Engineer: The target is glucosamine 6-phosphate N-acetyltransferase from Eumetazoa, with this sequence: MSPACGMLLDETPLFEPALLQELDWSSKTVSFSPPISPSQPGEGLVLRPLCTADFNRGFYKVLSQLTTVGDVTPEQFIKKFEHMKKTGDYYVIVVEDTNLGQIVATATLITEHKFIHSCAKRGRVEEVVVSDVCRGKQLGKLLVSTLTLLSKKLDCYKITLECAPKNVAFYTKFSYSASDETYMQCRFFD

The starting minibinder is: MRFLTDAEAEYYKDRAEGFSKKQLNELLSFASDKYLKNGDEKALEVVEYLYDEYFSIFNREDDR

The two are predicted to dock like this:
């Protein structure tokens, strides 16, 4: 019982939800059958910004289907959330199954500020995950399309991601193309 | 090699149900290669189906 230690888990969105409702879908190259959108992602589903209450809705269970998540306390999660909210360059969206009360998919858009291109900014898609329990509902396509359009709405001059070669064909449907550049990394831990 | 027929694409979609993770990754790589190298639009349909059904298997980032 430490009310002075941190914030409560609540429904405060990471970013303004109206941004997701104002996207320009008229220029997208992908189609949905049946039709879905951020405002109507499918029966019983809600697409929205992350909130801290999502810690108790299986947010880390979904992320664990992507990679190692570690043992995260509510306090660590809230601290990171507040940092991302204050910085304002992080757009984490989730899909909640309201019948289960659980998160079933998530994706992150990060904006990176640049001095090049007349002090522009660039979008970066990270951590796209669709849970095994929510297959066949077009959610991967919906998440990537949503963040691509959001990046355009935020005036990014391009949006990027990294993927394994086997995944390239999937992203070409969203007007991404493979570059000649190699992704390089230097790991500091195992 | 020739493009996938409708029957071959449906065969792969039906067989995927019983595939292991390794087999699913191999099928994805096969279909992706046919599209990227040859423009095989039917193979792209297989890729899209596999992603819609098995997203979490293909989108692991254990090495990132």
């Amino acid at each position: 019982m430490s009310p002075a230690c941190g914030m409560l888990l609540d429904e405060t969105p990471l970013f303004e939800p109206a941004l997701l409702q104002e996207l320009d879908w008229s220029s997208k190259t992908v189609s949905f059958s049946p039709p879905i959108s951020p405002s109507q992602p499918g029966e019983g589903l809600v697409l929205r910004p992350l909130c801290t209450a999502d810690f108790n809705r299986g947010f880390y269970k979904v992320l664990s289907q992507l990679t190692t998540v570690g043992d995260v306390t509510p306090e660590q999660f809230i601290k990171k959330f507040e940092h991302m909210k204050k910085t304002g360059d992080y757009y984490v969206i989730v899909v909640e199954d309201t019948n289960l009360g659980q998160i079933v998919a998530t994706a992150t858009l990060i904006t990176e500020h640049k001095f090049i291109h007349s002090c522009a900014k660039r979008g970066r898609v990270e951590e796209v995950v669709v849970s095994d329990v929510c297959r066949g509902k077009q959610l991967g396509k919906l998440l990537v399309s949503t963040l691509t359009l959001l990046s355009k709405k935020l005036d990014c001059y391009k949006i990027t991601l990294e993927c394994a070669p086997k995944n390239v064909a999937f992203y070409t449907k969203f007007s991404y193309s493979a570059s000649d550049e190699t992704y390089m990394q230097c790991r500091f831990f195992d | 090699m020739r493009f996938l027929t409708d029957a071959e694409a449906e065969y792969y979609k039906d067989r995927a149900e019983g595939f292991s993770k390794k087999q699913l990754n191999e099928l994805l790589s096969f279909a992706s290669d046919k599209y990227l190298k040859n423009g095989d639009e039917k193979a792209l349909e297989v890729v899209e189906y596999l992603y819609d059904e098995y997203f979490s298997i293909f989108n692991r980032e254990d090495d990132r």

Analyst: All structures and binding changes here come from computational prediction, with nothing measured in the lab.

Engineer: What happens when the binder's phenylalanine 55, in helix 3, goes to isoleucine?

Analyst: Predicted affinity decreases relative to the starting design, our reference. Phe55 has no consistent contact with the target, yet the isoleucine mutant cannot be placed with confidence. The contacts don't explain the loss.

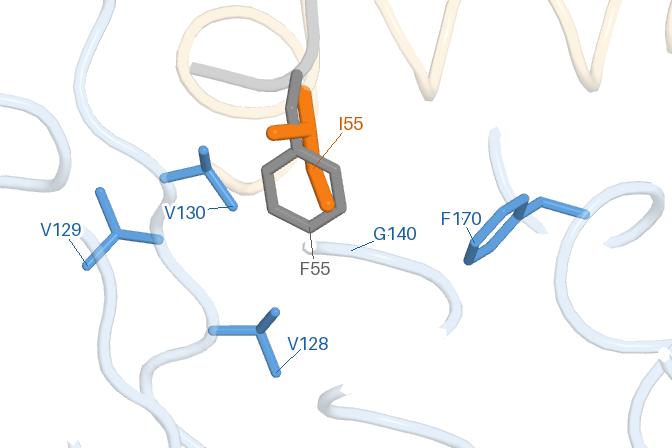
Phenylalanine 55 to isoleucine near the target's Val128, Val129, Val130 and Phe170, with the old side chain gray, the new one orange and target residues blue. In every panel, a dashed line is a polar contact in that particular model; some don't hold up in repeat predictions, and the text doesn't count them.

Engineer: And serine 56 to tryptophan, next door?

Analyst: Predicted affinity is essentially unchanged, so serine stays. Ser56 hydrogen bonds to the target's Asp132, whereas tryptophan lies against it. The binder's Glu17 and Glu53 also gain salt bridges to the target's Arg135, without a net benefit.

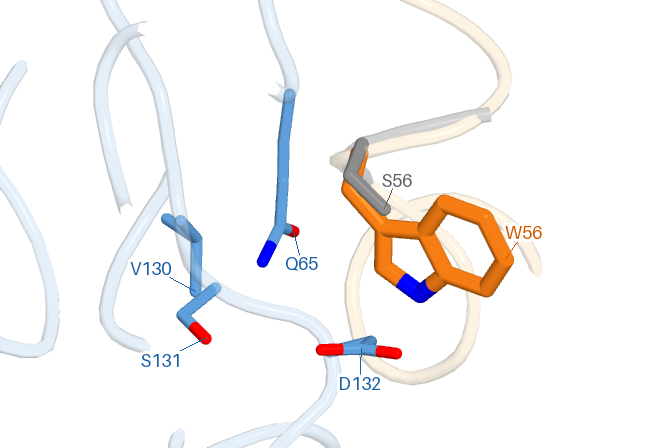
Serine 56 to tryptophan, with the target's Gln65, Val130, Ser131 and Asp132.

Engineer: What about glutamate 53 to aspartate, also in helix 3?

Analyst: That mutant is a poorer predicted binder. Glu53 only grazes the target's Arg135 and Gly136, and with aspartate the binding mode becomes uncertain. The charge is the same, so shorter reach or aspartate's lower helix propensity may be responsible.

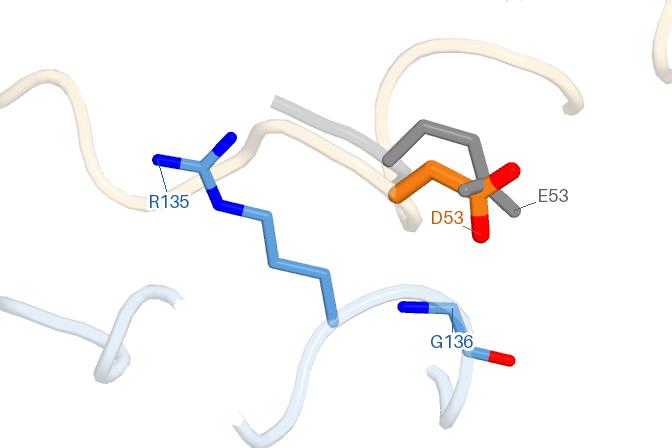
Glutamate 53 to aspartate, with the target's Arg135 and Gly136.

Engineer: Suppose aspartate 52 goes to alanine and tyrosine 54 to aspartate.

Analyst: Predicted affinity decreases. The binder's Asp52 rests on the target's Gly136, forms a backbone-to-backbone hydrogen bond with it, and also bonds to the backbone of Lys137 and Gln138. Tyr54 just brushes the target's Arg135. The mutant has no reliable placement. Losing a carboxylate suited to accepting bonds from backbone amides is a plausible cause, but the two substitutions aren't separated.

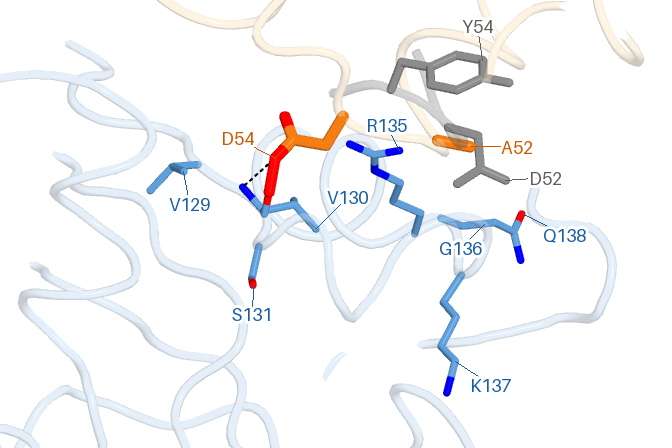
Aspartate 52 to alanine and tyrosine 54 to aspartate, with the target's Arg135, Gly136, Lys137 and Gln138.

Engineer: Over in helix 2, how does serine 32 to glutamate fare?

Analyst: It makes a poorer predicted binder. Ser32 hydrogen bonds to the backbone of the target's Lys166, while the glutamate mutant finds no well-defined position. Serine can donate a hydrogen bond to a backbone carbonyl and a charged glutamate cannot, which may be the problem.

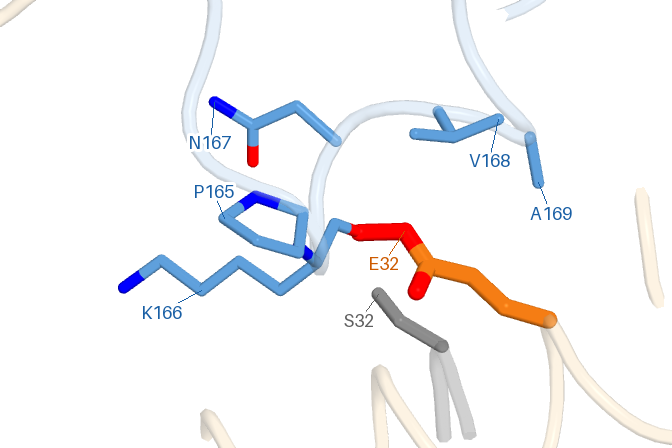
Serine 32 to glutamate, with the target's Pro165 through Ala169.

Engineer: What about phenylalanine 55 to tryptophan with glutamate 61 to aspartate?

Analyst: Predicted affinity increases, and this mutant becomes the reference. Neither original residue holds a consistent contact. Trp55 now nestles against the target's Val128, Val129, Val130, Gly140 and Phe170, and hydrogen bonds to the Val128 backbone, a bond the binder's Asn59 gives up. In the loop after helix 3, Asp61 uses its backbone to bond with the target's Leu66 and Thr67.

A large ring with an NH donor seems suited to this mostly hydrophobic pocket, which phenylalanine and isoleucine may fill less well. Still, the gain belongs to the pair.

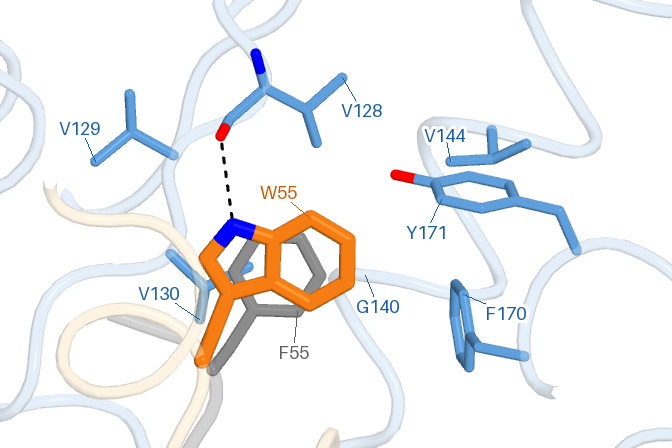
Phenylalanine 55 to tryptophan, with the target's Val128, Val129, Val130, Gly140 and Phe170.

Engineer: And if that aspartate 61 goes to lysine?

Analyst: The result is a poorer predicted binder. Lysine keeps the same backbone bonds to the target's Leu66 and Thr67, but the binder's Arg64 loses its packing against Leu66. Reversing the charge may unsettle the binder's tail, though the contacts at 61 itself offer no explanation.

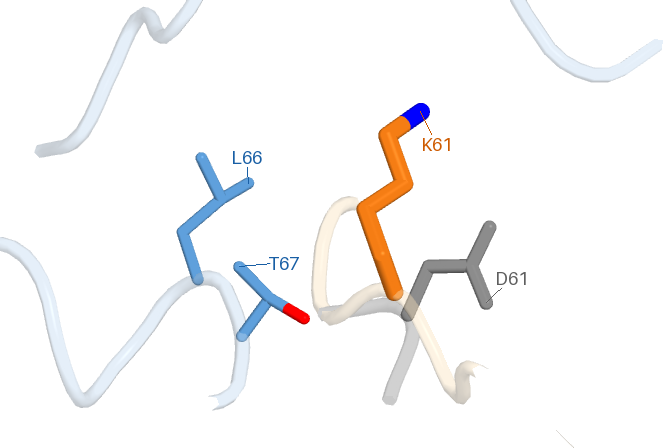
Aspartate 61 to lysine, with the target's Leu66 and Thr67.

Engineer: Back in helix 3, what do glutamate 48 to aspartate and glutamate 53 to tryptophan do together?

Analyst: They decrease predicted affinity. In the reference, both glutamates make only glancing contact. Asp48 packs against the target's Lys173 and forms a salt bridge with it, while Trp53 covers the target's Arg135 and Gly136 and bonds to Arg135 through its own backbone. These added contacts don't account for the decline, and neither substitution can be singled out.

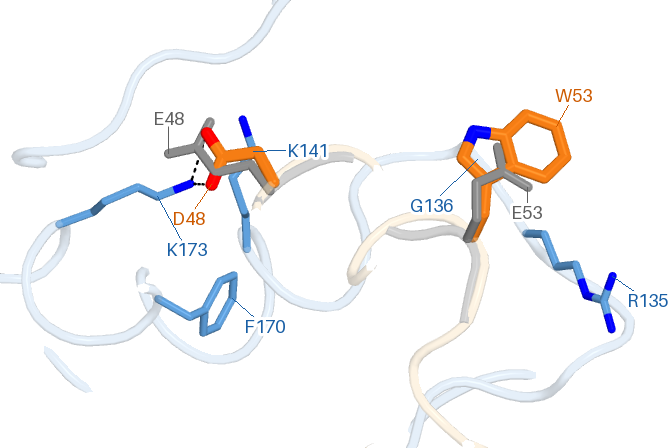
Glutamate 48 to aspartate and glutamate 53 to tryptophan, with the target's Arg135, Gly136, Lys141 and Lys173.

Engineer: How about valine 47 to lysine plus asparagine 59 to glycine, along the same helix?

Analyst: Predicted affinity decreases sharply. Val47 sits against the target's Phe170, and Asn59 lightly touches the target's Leu66 and Asn167. With both replaced, no dependable arrangement of the complex emerges. Lysine brings a charge to a hydrophobic contact and glycine may loosen the helix end, so either could contribute.

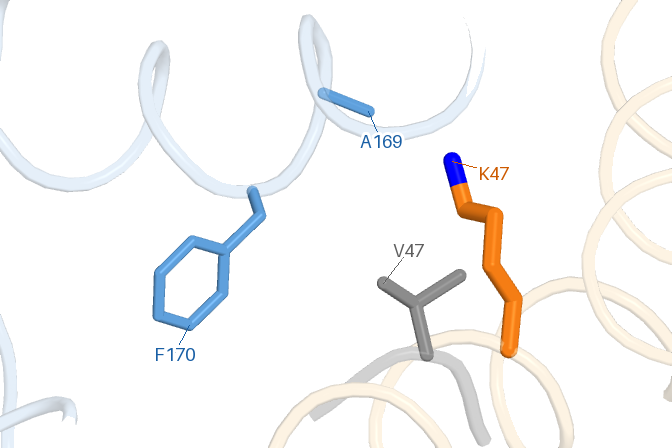
Valine 47 to lysine, with the target's Ala169 and Phe170.

Engineer: What does phenylalanine 58 to isoleucine do, near the end of helix 3?

Analyst: It is about as good a predicted binder as the reference, and isn't adopted. Both side chains merely skim the target's Lys166 and Asn167, suggesting the ring adds little here. Elsewhere, the binder's Asn25 trades its hydrogen bond to Lys166 for packing, and its Leu44 and Asp62 pick up contacts with the target's Ala169 and Thr67, respectively.

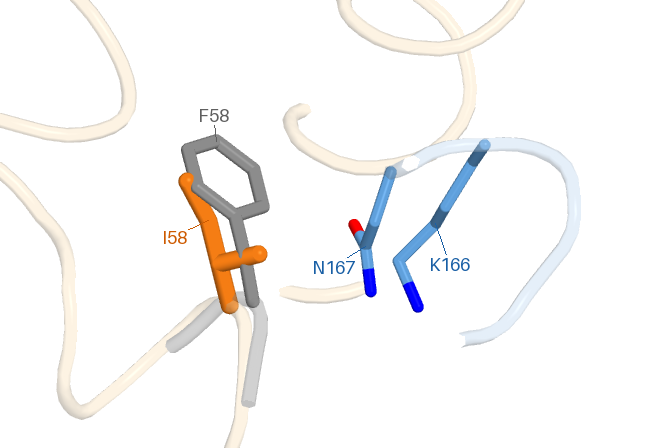
Phenylalanine 58 to isoleucine, with the target's Lys166 and Asn167.

Engineer: And tyrosine 51 to phenylalanine, midway along that helix?

Analyst: This is a better predicted binder and takes over as the reference. Tyr51 packs against the target's Asn167 and Phe170 and hydrogen bonds to Asn167. Phenylalanine keeps the packing without that bond, and the binder's Phe58 gains a backbone hydrogen bond to the target's Lys166. The ring appears to be what counts, and the hydroxyl may cost more to bury than its bond repays.

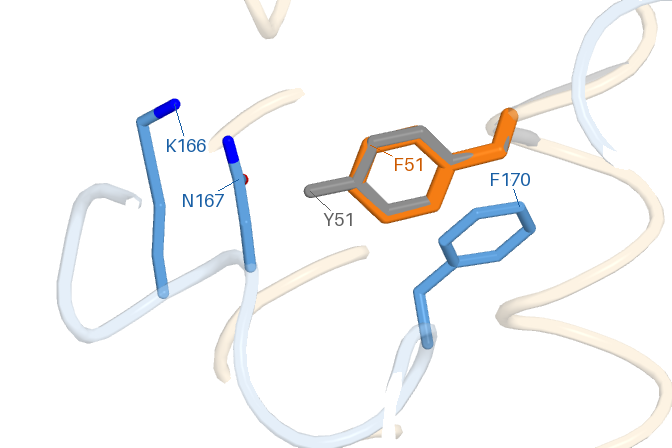
Tyrosine 51 to phenylalanine, with the target's Lys166, Asn167 and Phe170.

Engineer: What happens with aspartate 52 to serine?

Analyst: Predicted affinity decreases. Serine retains the hydrogen bonds to the backbone of the target's Gly136 and Gln138, but loses the one to Lys137 and the packing on Gly136. A new salt bridge from the binder's Arg64 to the target's Glu126 doesn't make up the difference. A small neutral hydroxyl probably satisfies this loop less fully than aspartate does.

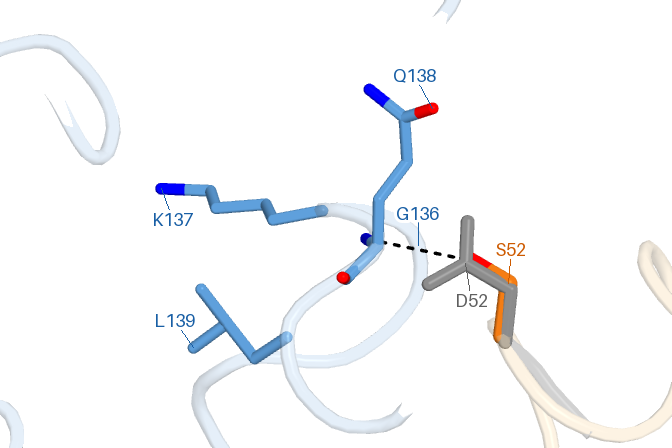
Aspartate 52 to serine, with the target's Gly136 through Leu139.

Engineer: Returning to helix 2, what about serine 32 to asparagine?

Analyst: Predicted affinity increases, making this the new reference. By this stage, Ser32 is only in marginal contact with the target's Lys166 and Ala169. Asparagine packs against both and hydrogen bonds to the backbone of the target's Pro165, Val168 and Ala169. The binder's Tyr35 and Val47 also settle against Ala169. A neutral amide reaches farther than serine and, unlike glutamate, both donates and accepts hydrogen bonds, which likely suits this stretch of backbone.

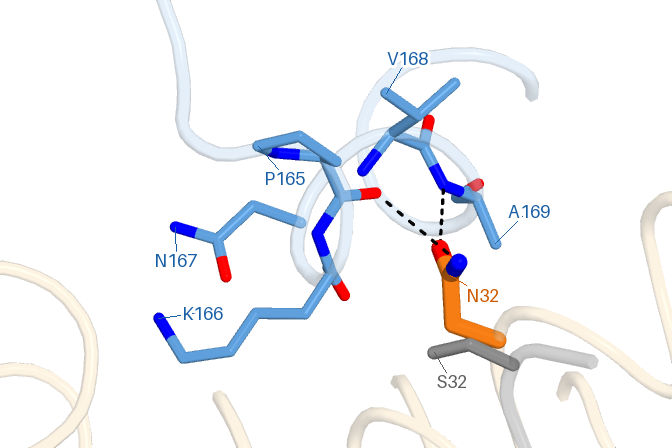
Serine 32 to asparagine, with the target's Pro165, Lys166, Val168 and Ala169.

Engineer: And leucine 28 to threonine, a turn away, combined with aspartate 52 to glutamate?

Analyst: That is a much poorer predicted binder. Leu28 leans on the target's Lys166, which threonine hardly reaches. Glu52 keeps the backbone bond with the target's Gly136, but packs on Gln138 and bonds to the backbone of Leu139, Gly140 and Lys141 in place of Lys137 and Gln138. The binder's Glu48 gains a salt bridge to the target's Lys141, while Glu53 loses one it has in this reference, to Arg135. The longer acid may shift helix 3, though the lost leucine packing could matter as much.

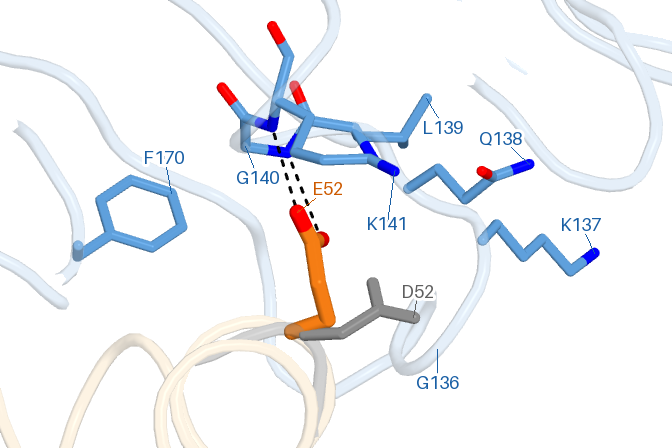
Aspartate 52 to glutamate, with the target's Gly136 through Lys141.

Engineer: What about tyrosine 54 to lysine, in helix 3?

Analyst: Predicted affinity decreases steeply. Either residue has just a faint contact with the target's Arg135, but with lysine the binder shifts. Trp55 loses its hydrogen bond and packing with the target's Val128, and Glu53 loses its salt bridge, although Ser56 gains bonds to the target's Gln65 and Val130. Tyrosine may support the binder's fold or orientation, which would also fit the result for the mutant carrying aspartate here.

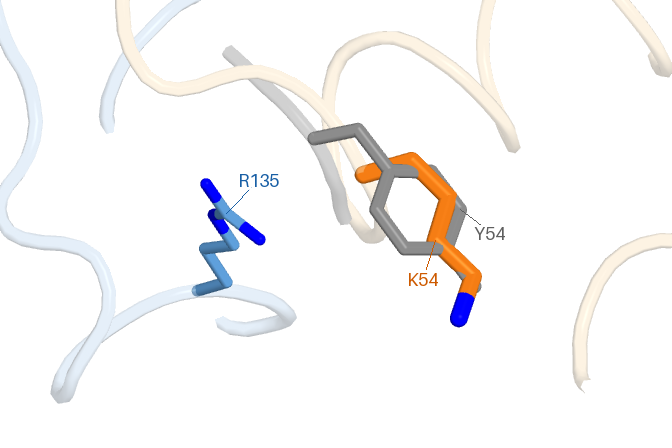
Tyrosine 54 to lysine, with the target's Arg135.

Engineer: Which design is best overall?

Analyst: The one carrying serine 32 to asparagine, tyrosine 51 to phenylalanine, phenylalanine 55 to tryptophan and glutamate 61 to aspartate. It is a far better predicted binder than the start, with a confidently modelled interface.

Its sequence is: MRFLTDAEAEYYKDRAEGFSKKQLNELLSFANDKYLKNGDEKALEVVEYLFDEYWSIFNRDDDR

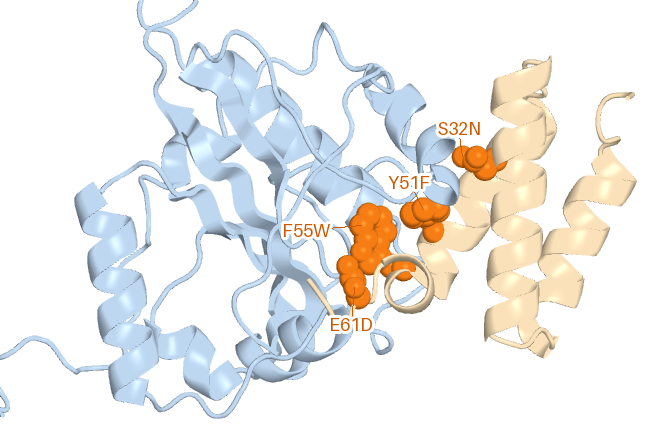
The whole final complex, with the target pale blue, the binder pale orange and the side chains that differ from the start as orange spheres.

Engineer: So what does this target want from a binder?

Analyst: The predictions favor a hydrophobic core on helix 3: tryptophan at 55 against the target's Val128 to Val130, with phenylalanine at 51 and valine at 47 against its Phe170. Around that, they favor compact polar side chains that bond to the target's backbone: aspartate at 52 for the Gly136 to Gln138 loop, and asparagine at 32 for Pro165 to Ala169. Leucine at 28 supplies packing on the target's Lys166, glutamate at 53 pairs with its Arg135, and aspartate at 61 accompanies backbone bonds to its Leu66 and Thr67. Positions 56 and 58 tolerate the substitutions tried.

The predictions argue against isoleucine at 55, glutamate at 32, serine at 52, aspartate at 53 and lysine at 54 or 61. Lysine at 47 and alanine or glutamate at 52 are suspect too, though seen only in paired substitutions. Tyr54 is worth keeping despite its slight contact, and extra contacts alone don't ensure higher predicted affinity.